Optimizing an antibody Fv against a DUF2285 domain-containing protein

The target is a DUF2285 domain-containing protein from Mesorhizobium sp., and the sequence shown may be only one domain of it. The binder is an antibody Fv, a heavy chain (H:) paired with a light chain (L:). Antibody residues always carry one of these prefixes, target residues never do, and numbering runs sequentially along each chain shown.

Target sequence: MEDEDWIDNEAPELAGVTPYDVAHFPTYVVLLMAQDKGIDWRKVARATLNIDPERQPERARRVWASHLARARWLATSGCDRLRSDLLQ

Starting Fv: VH: QVQLVQSGAEVRKPGASVTVSCKTSGYTVTKLHIVWVRQAPGQGLEWMGVIVFKNGFTYFAQKFKGRVTLTRDTSTSTVFMELSSLRSDDTAIYYCARQYFFKYRGRTVSYLDFWGQGTLVTVSS VL: DIVMTQSPLSLPVTPGEAASISCRSSQSVQNDKGTSLLDWYLQKPGQSPQLLIYLASKRYTGVPHRFSGSGSGTEFTLKISRVEAEDVGVYYCMQSVQYPTFGQGTKVEIK

Folding the sequences together gives this model.
Amino acid sequence: MEDEDWIDNEAPELAGVTPYDVAHFPTYVVLLMAQDKGIDWRKVARATLNIDPERQPERARRVWASHLARARWLATSGCDRLRSDLLQ
Amino acid sequence: QVQLVQSGAEVRKPGASVTVSCKTSGYTVTKLHIVWVRQAPGQGLEWMGVIVFKNGFTYFAQKFKGRVTLTRDTSTSTVFMELSSLRSDDTAIYYCARQYFFKYRGRTVSYLDFWGQGTLVTVSS
Amino acid sequence: DIVMTQSPLSLPVTPGEAASISCRSSQSVQNDKGTSLLDWYLQKPGQSPQLLIYLASKRYTGVPHRFSGSGSGTEFTLKISRVEAEDVGVYYCMQSVQYPTFGQGTKVEIK
Repeated sequence: MEDEDWIDNEAPELAGVTPYDVAHFPTYVVLLMAQDKGIDWRKVARATLNIDPERQPERARRVWASHLARARWLATSGCDRLRSDLLQ
Repeated sequence: QVQLVQSGAEVRKPGASVTVSCKTSGYTVTKLHIVWVRQAPGQGLEWMGVIVFKNGFTYFAQKFKGRVTLTRDTSTSTVFMELSSLRSDDTAIYYCARQYFFKYRGRTVSYLDFWGQGTLVTVSS
Repeated sequence: DIVMTQSPLSLPVTPGEAASISCRSSQSVQNDKGTSLLDWYLQKPGQSPQLLIYLASKRYTGVPHRFSGSGSGTEFTLKISRVEAEDVGVYYCMQSVQYPTFGQGTKVEIK
């Protein structure tokens, strides 16, 4: 059965690109762009992660922070093939 | 009852391109991921890449980057795999398969549960 | 890349006997929860692969209980408690902790 809530509470911390990462490439791109523009993390959690930071503040913060950290790692250190795929 | 039906066998000369289609049915989920795997004669399975049906994002094994293109047509629920600059060692059966995602112990994991029937591509001079 | 190595590559069996197939990975296939992302697939003669085992030890829907998987981390075993004629084919392990890779296959055949 397909699960509408694909977002895990924490992003992977594995050294290689995971199938989860591929499924969330668009999310990673939005997180990086929002950070670059200084957008409030609570707005990003609501709009991009579909988590209400008023109702679930600890979950919203954890999901946002871990997925942003994963996106940064993939964009800078995760390997050349992943960075190239994110730009598509 | 998910079904993946592939196009028929193809014969090509070295240097040409080939396209294999994979039509999906019995499945309307927006999170469809289609994986491509090939198998040369007498050899094992080799993962080639994946396409996210909803938005067309792709990810490829390094070996195939620059030669493989995956696209989809949302109106017909069909995925297309194009392999260019064909060589004789590209002779293989090409499979499409559904990658199914689910949660286990707080993590999203996956497996390949439905496979197309395979498409033989023969590259000979 | 994570290299998956199977042994034996060929396994002739007498019907009714048990069979055991080994799969080793060049590095851990566990996620950060200790779950081994290791699948087993069977390709019967002339057919597409079919899923047997996922998460190292869980049987896919409809798979007979004579198939069991075990192991964690880097070493895995698929066992068939009593081989039947319909079990003939090539068995593959596959990791999906990252960019997927398959073992080279183990051909099970009736001798």

No laboratory affinities stand behind what follows; the structures and the outcomes alike were computed.

The modelled site combined a loop-rich N-terminal stretch with a helical surface. The stretch, running from E2 to T18, was strongly acidic (E2, D3, E4, D8, E10, E13) but also offered W6 and L14. The helical part presented P19, Y20, V22, A23, F25 and P26, with R81 and D85 close by. In the starting Fv, H:F57 and H:Y59 lay against the helical surface, H:F101 sat against W6 and P19, and H:K103, H:R107 and H:T108 hydrogen-bonded along the acidic stretch. The light chain met the loop around L14 to V17. Each mutant below was built on the current lead, the best design up to that point.

The first mutant carried H:V52L and H:T108S. H:V52, in CDR-H2, made only slight contact with V22. H:T108, in CDR-H3, hydrogen-bonded through its side chain to D8 and the backbone of W6, and through its own backbone to D8, while resting on Y20. Binding was predicted to improve over the starting Fv, and both edits were carried forward. H:L52 now packed against A23, and H:S108 kept its hydrogen bonding to W6 and D8 while contacting W6 as well as Y20. L:D32 gained a hydrogen bond to the backbone of E13, though H:K31 lost its contact with W6. The larger nonpolar side chain of leucine probably suited A23, but the two edits were not separated.

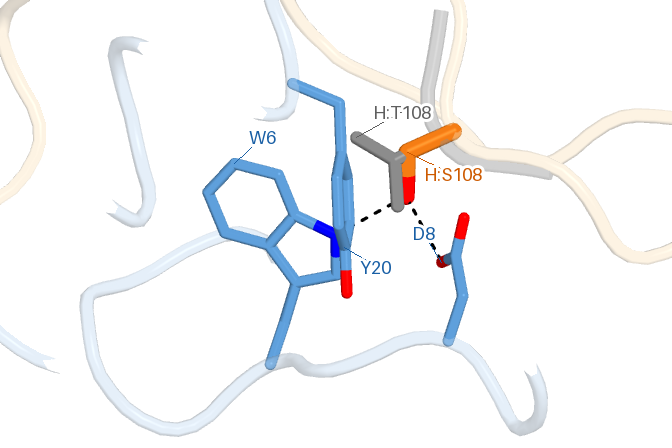
The edit H:T108S with target residues W6, D8 and Y20; the old side chain is gray, the new one orange and the target blue. Dashes in these pictures mark polar contacts in a single prediction; some don't hold up in repeat predictions, and the text doesn't count them.

The next mutant combined H:T30D with H:S108G. H:T30, in CDR-H1, brushed E4; H:S108 made the contacts just described. Following these edits, the modelled complex showed impaired binding, and the current lead stayed in place. H:D30 found no steady partner, and H:G108 kept only the backbone hydrogen bond to D8. The salt bridge from H:K103 to D8 and the L:D32 hydrogen bond also disappeared, while H:L52 gained P26. Glycine has no side chain with which to replace serine's contacts, a likely part of the loss, although H:T30D may have contributed.

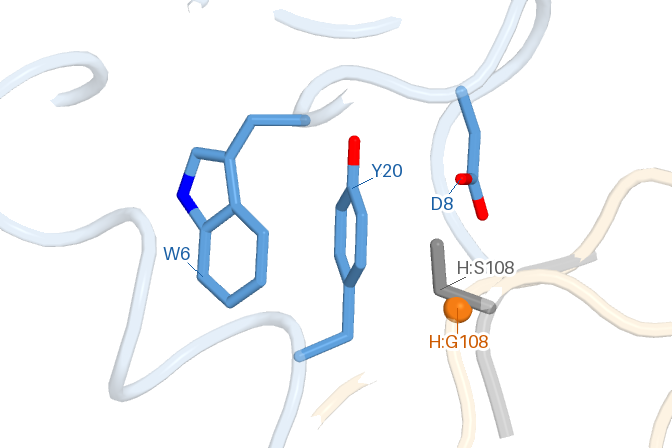
The edit H:S108G beside target residues W6, D8 and Y20.

Three edits came together next: H:L52M, H:F101N and L:Q98D. H:L52 packed on A23, H:F101 in CDR-H3 lay against W6 and P19, and L:Q98 in CDR-L3 made light contact with G16, V17, T18 and P19. The mutant was predicted to engage the target far less tightly than the current lead, which was retained. The model settled on no dependable placement, so new contacts cannot be described. Exchanging an aromatic ring for a small polar side chain at H:101 may well have hurt, but no single edit can be blamed.

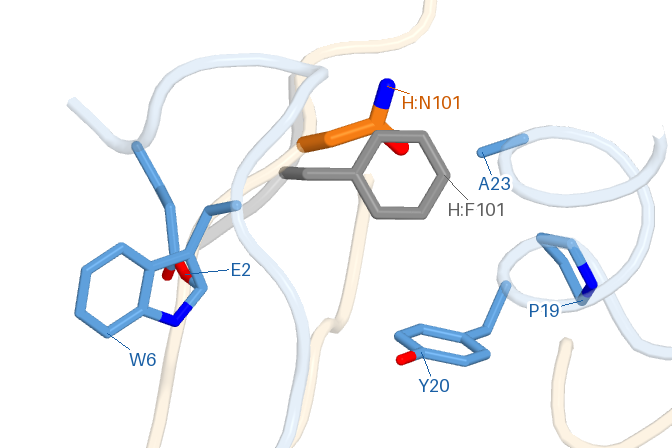
The edit H:F101N with target residues E2, W6, P19, Y20 and A23.

Another mutant carried H:Q99W, H:K103Y and L:S96D. H:Q99 and L:S96 each only grazed P19, whereas H:K103 formed a salt bridge with D8 and a side-chain hydrogen bond to the backbone of I7. The interface was predicted to be much less stable, and the edits were dropped. Again no reliable pose emerged. Tyrosine cannot supply lysine's positive charge next to D8, which is one plausible cause among three edits.

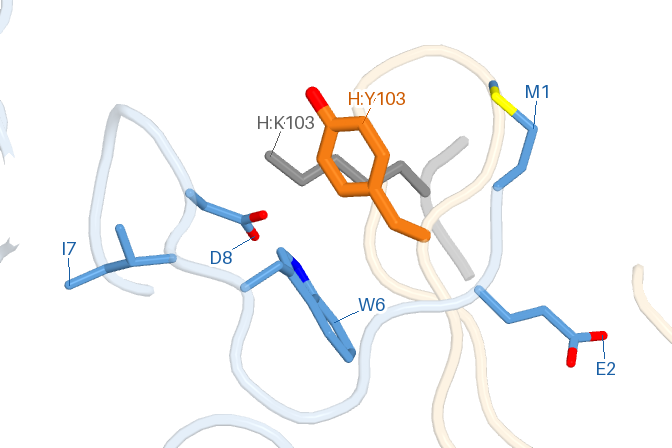
The edit H:K103Y with target residues M1, E2, W6, I7 and D8.

The next mutant joined H:N55Q, H:Q99E and L:D32N. H:N55, in CDR-H2, touched P26 lightly, H:Q99 still grazed P19, and L:D32, in CDR-L1, hydrogen-bonded to the backbone of E13. The combined change was predicted to help binding, and all three edits entered the current lead. H:Q55 packed on P26, as H:L52 now did too. H:E99 remained marginal. L:N32 kept the hydrogen bond and added contact with L14. These gains came despite losing the H:K103 salt bridge with D8 and the H:S108 hydrogen bond to W6. Removing a negative charge near acidic E13 is a reasonable explanation, but only for part of a three-edit result.

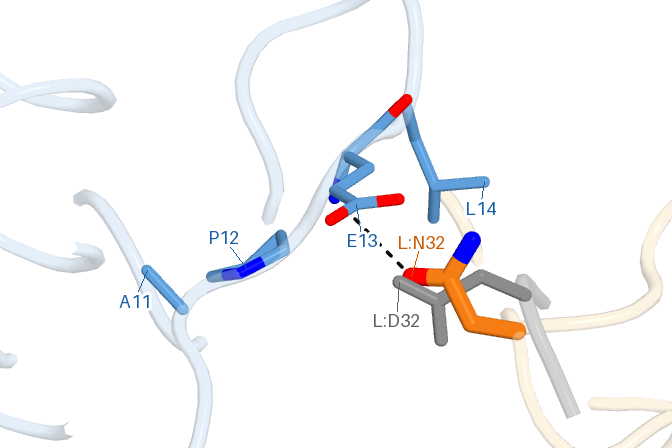
The edit L:D32N with target residues A11, P12, E13 and L14.

H:K31N, H:F57Y and H:F101Y were then tried together. H:K31 packed on D3 and W6; H:F57 on F25, P26 and R81; H:F101 on W6, P19, Y20 and A23. With these edits introduced, the predicted verdict was impairment, and a large one, so the current lead stood. The model gave no trustworthy pose. Asparagine loses the positive charge that lysine placed near D3, but the tyrosines may have mattered as much.

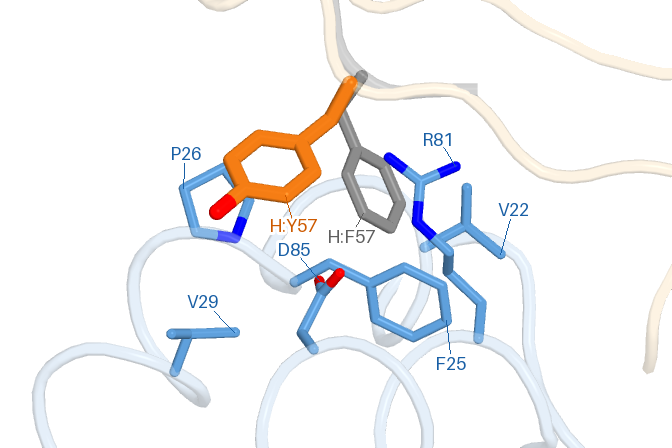
The edit H:F57Y with target residues V22, F25, P26, V29, R81 and D85.

A single edit followed, L:Y99Q in CDR-L3. L:Y99 met the target through a backbone-to-backbone hydrogen bond with V17. Binding was predicted to improve over the current lead, and L:Q99 was carried forward. The backbone pairing with V17 survived, while L:Q98 lost its contact with G16. The listed contacts do not explain the gain; they show only that the tyrosine side chain was not needed for this pairing.

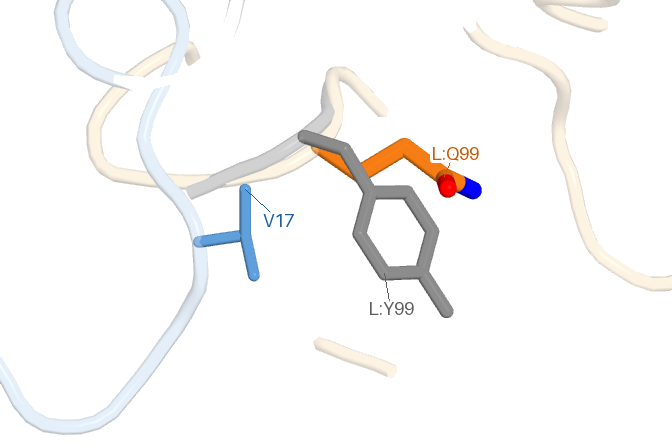
The edit L:Y99Q with target residue V17.

H:Q55N was tested next, also alone. H:Q55 packed on P26. Following the edit, the modelled complex showed essentially unchanged binding, and the lead kept glutamine. H:N55 only skimmed P26, H:L52 let go of P26 and H:F101 of Y20, while L:Q98 regained G16. Asparagine is a shorter amide of the same polarity, so a small effect is unsurprising.

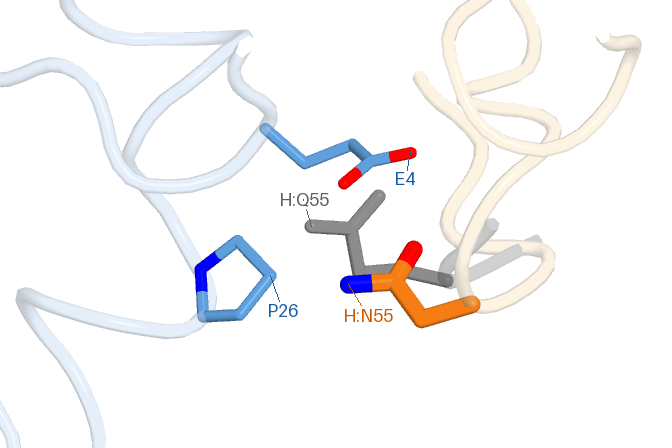
The edit H:Q55N with target residues E4 and P26.

The following mutant paired H:R98G with H:S108T. H:R98 had no steady contact, while H:S108 packed on W6 and Y20 and hydrogen-bonded to D8 through both side chain and backbone. This mutant was predicted to engage the target less tightly than the current lead, which remained. H:T108 kept D8 and Y20 and hydrogen-bonded to the backbone of W6, but no longer packed on W6. H:K103 gained hydrogen bonds to the backbones of D5 and I7, and H:Y59 gained V17; H:F101 lost Y20, H:R107 lost the backbone of A11, and L:N32 lost that of E13. Threonine's extra bulk may fit less well than serine, though H:R98G clouds the comparison.

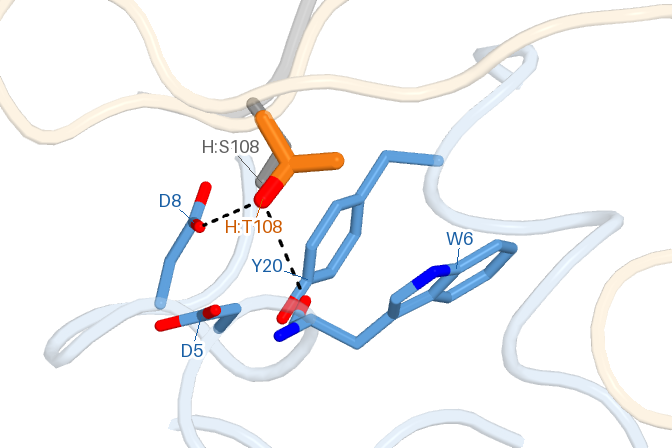
The edit H:S108T with target residues D5, W6, D8 and Y20.

Next came H:T30V, H:K31E and H:S110N. H:T30 had no steady contact, H:K31 packed on D3, and H:S110, in CDR-H3, brushed P19. The interface was predicted to be far less stable, and none of the edits was kept. H:V30 still found no partner and H:N110 packed on P19, but H:E31 set a negative charge close to D3. That repulsion is the likeliest contributor, without being isolated.

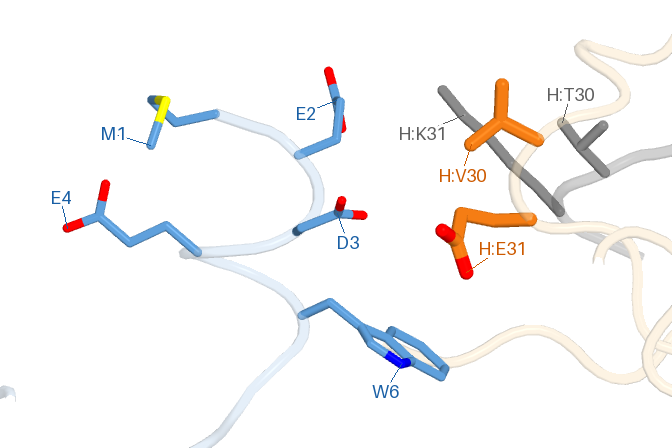
The edits H:K31E and H:T30V with target residues M1, E2, D3, E4 and W6.

H:K54L, H:G106L and H:S110K formed the next mutant. H:K54 packed on E4, H:G106 lay lightly against D8, and H:S110 brushed P19. The combined change was predicted to hurt binding badly, leaving the lead as it was. The antibody also adopted a different pose: H:L54 had no steady contact, H:L106 only skimmed D8, and H:K110 packed on L14 and hydrogen-bonded to the backbone of A15. Leucine cannot replace lysine's charge beside E4, but the shifted pose prevents a clean assignment.

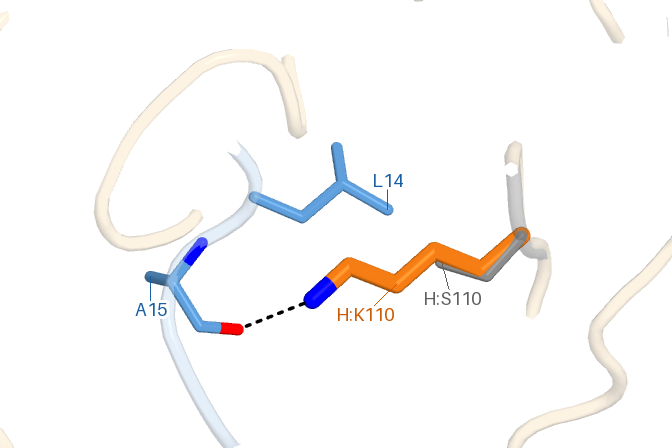
The edit H:S110K with target residues L14 and A15, the old binder laid onto the new pose.

The next mutant held H:V29N, H:F57R and H:T58A. H:V29 had no steady contact, H:F57 packed on F25, P26 and R81, and H:T58 touched R81 slightly. With these edits introduced, the predicted verdict was severe impairment; the lead did not change. No dependable pose was found. Arginine replaces an aromatic ring with a positive charge near R81, a plausible source of trouble within the group.

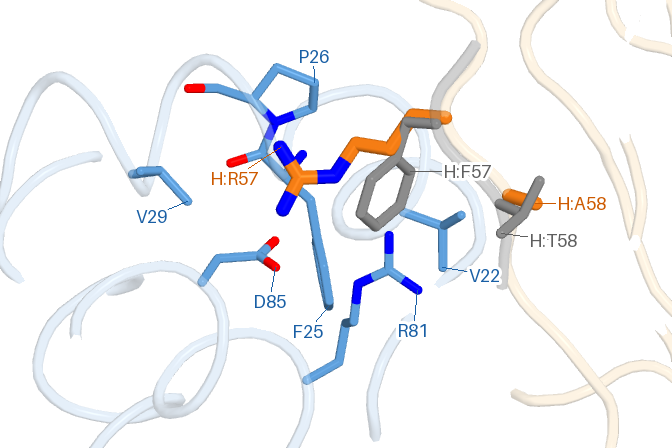
The edits H:F57R and H:T58A with target residues V22, F25, P26, V29, R81 and D85, the mutant laid onto the earlier design's pose.

H:F57I then changed that position alone, replacing a ring that packed on F25, P26 and R81. Binding was predicted to deteriorate greatly versus the current lead, which kept phenylalanine. H:I57 retained F25 and P26 but lost R81. Elsewhere, H:L52 gained V22, H:Y59 gained V17 and H:K103 gained the backbone of I7, while L:N32 lost both E13 and L14. Because isoleucine is also nonpolar, the result suggests that the aromatic ring itself matters here.

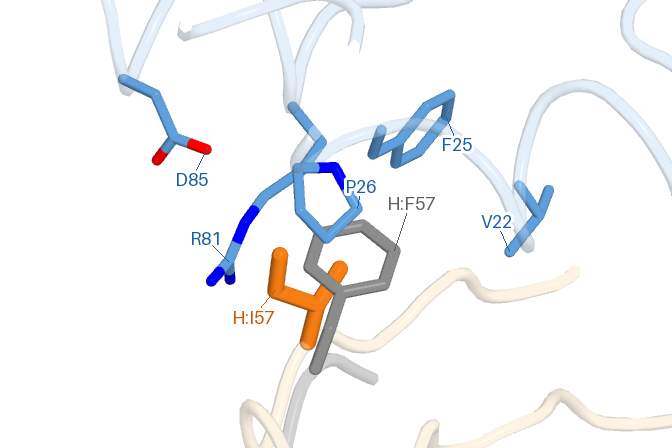
The edit H:F57I with target residues V22, F25, P26, R81 and D85.

H:Q55N returned, now with L:L37V. H:Q55 packed on P26, and L:L37, in CDR-L1, had no steady contact. Following both edits, the modelled complex showed about the same binding, and the lead was retained. H:N55 touched P26 only lightly and L:V37 stayed clear of the target. H:H33 gained W6, H:F57 gained V22 and L:Q98 gained G16, against losses of P26 by H:L52 and of Y20 and A23 by H:F101. Swapping one nonpolar residue for another away from the target plausibly costs little.

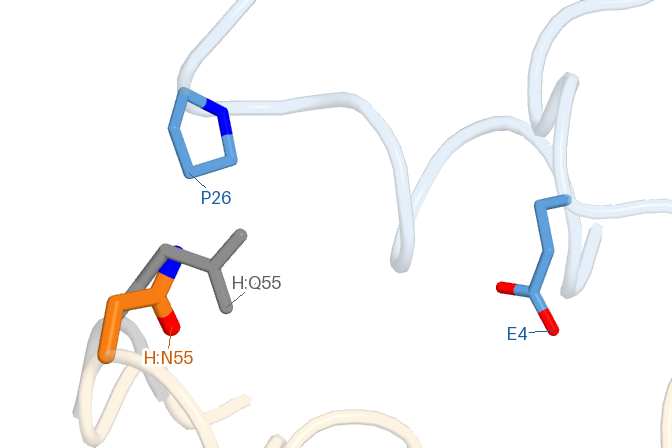
The edit H:Q55N, made here alongside L:L37V, with target residues E4 and P26.

Next, H:F101D was combined with L:N32S. H:F101 packed on P19, Y20 and A23, and L:N32 hydrogen-bonded to the backbone of E13 while packing on L14. The mutant was predicted to engage the target far less tightly than the lead, so neither edit was kept. The model offered no reliable pose. A charged aspartate is a poor stand-in for an aromatic ring on this largely nonpolar patch, although L:N32S may share the blame.

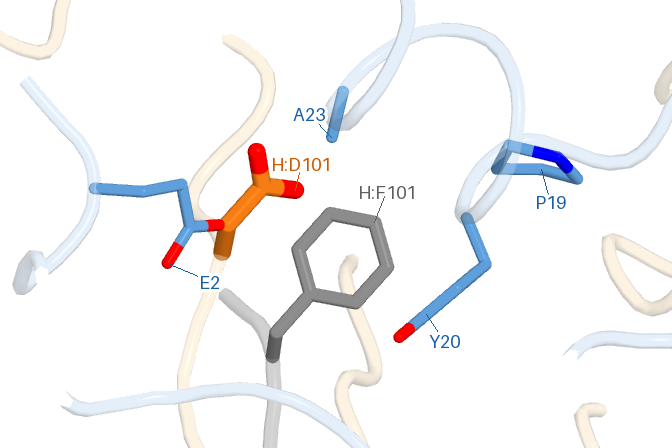
The edit H:F101D with target residues E2, P19, Y20 and A23.

H:L52I, H:K54T and H:F57R were then made together. H:L52 packed on A23 and P26, H:K54 on E4, and H:F57 on F25, P26 and R81. The interface was predicted to be much less stable, and the lead stayed. No confident placement resulted. Losing the ring at H:57 is the inference best supported by H:F57I, but the other edits could have added to the damage.

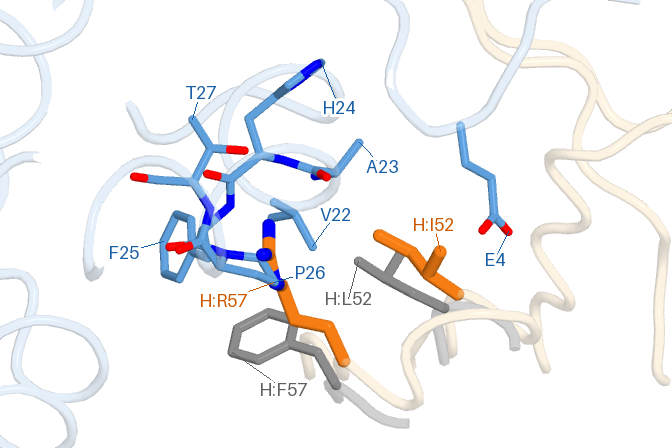
The edits H:F57R and H:L52I with target residues E4, V22, A23, H24, F25, P26 and T27, the mutant laid onto the earlier design's pose.

L:Q98M was a single edit in CDR-L3, where L:Q98 lightly touched V17, T18 and P19. The change was predicted to be neutral for binding, and glutamine remained in the lead. L:M98 packed on G16, and H:H33 gained W6. The nonpolar side chain found a neighbor, but apparently no net advantage.

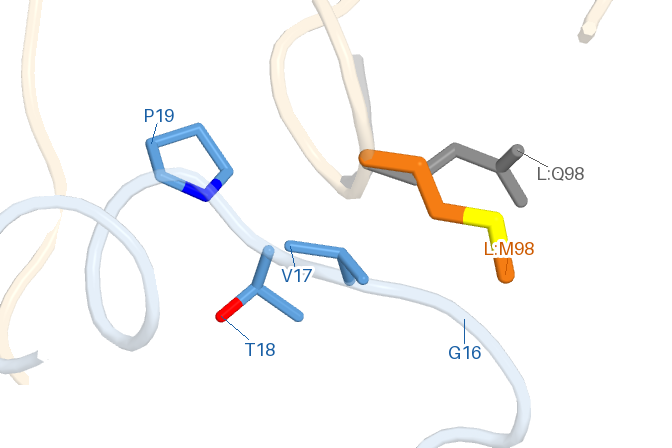
The edit L:Q98M with target residues G16, V17, T18 and P19.

Another mutant combined H:H33K with H:F57Y. H:H33, in CDR-H1, packed on A23, and H:F57 on F25, P26 and R81. With these edits introduced, the predicted verdict was impairment, and the lead was unchanged. H:K33 still packed on A23; H:Y57 kept F25 and P26, lost R81, and met V29 and D85. H:L52 gained V22 and H:Y59 gained V17 and C79, but H:R107 lost the backbone of A11, and L:N32 lost both E13 and L14. The contacts do not show which edit was responsible.

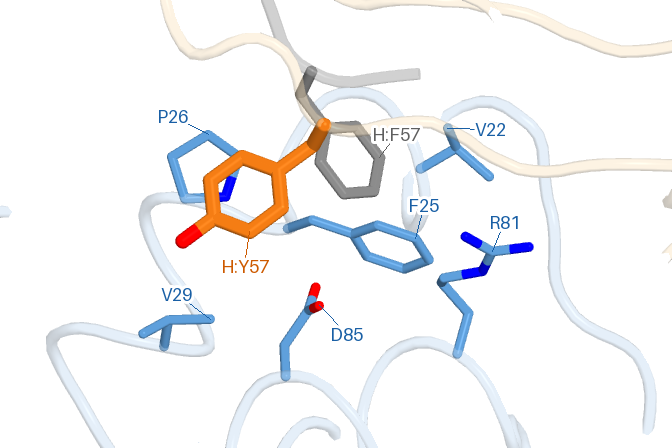
The edit H:F57Y, made here alongside H:H33K, with target residues V22, F25, P26, V29, R81 and D85.

The overall best was therefore the mutant completed by L:Y99Q, which carries H:V52L, H:N55Q, H:Q99E, H:T108S, L:D32N and L:Y99Q. It was predicted to bind far better than the starting Fv.

Best Fv: VH: QVQLVQSGAEVRKPGASVTVSCKTSGYTVTKLHIVWVRQAPGQGLEWMGVILFKQGFTYFAQKFKGRVTLTRDTSTSTVFMELSSLRSDDTAIYYCAREYFFKYRGRSVSYLDFWGQGTLVTVSS VL: DIVMTQSPLSLPVTPGEAASISCRSSQSVQNNKGTSLLDWYLQKPGQSPQLLIYLASKRYTGVPHRFSGSGSGTEFTLKISRVEAEDVGVYYCMQSVQQPTFGQGTKVEIK

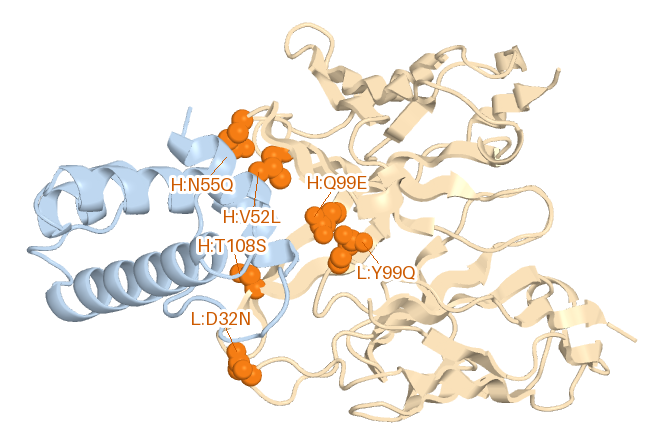
The whole complex of the best Fv with the target, target pale blue and binder pale orange, with side chains that differ from the start as orange spheres.

For this target, the predictions favor an aromatic anchor at H:57 above all. Phenylalanine there covers F25, P26 and R81; isoleucine alone was heavily penalized, arginine fared badly in two groups, and tyrosine never appeared in a successful one. An aromatic ring at H:101, against P19, Y20 and A23, also looks valuable, and phenylalanine is the safest choice: asparagine, tyrosine and aspartate all accompanied large predicted losses, though never alone. Leucine at H:52 suits A23 and P26, with methionine and isoleucine tested only in failing combinations.

Along the acidic stretch, the predictions favor positive charge: lysine at H:31 near D3 and at H:54 near E4, and arginine at H:107 beside E10. The evidence on H:31 and H:54 comes from grouped edits, and H:107 was never varied. H:K103 is also best left alone, although its salt bridge with D8 was not essential to a better prediction. At H:108, a small hydroxyl side chain works best, serine seeming preferable to threonine and both to glycine, again with other edits present.

The light chain wants a neutral amide at L:32 to reach E13 and L14, and glutamine rather than tyrosine at L:99, where the backbone pairs with V17. H:55 accepts glutamine or asparagine, and L:98 accepts glutamine or methionine, so neither is a promising place to seek large gains. What to avoid is loss of the ring at H:57, polar or charged replacements at H:101, and new negative charge facing D3 or E4. That last caution is local, not universal, since H:Q99E, near P19, belonged to a mutant predicted to improve.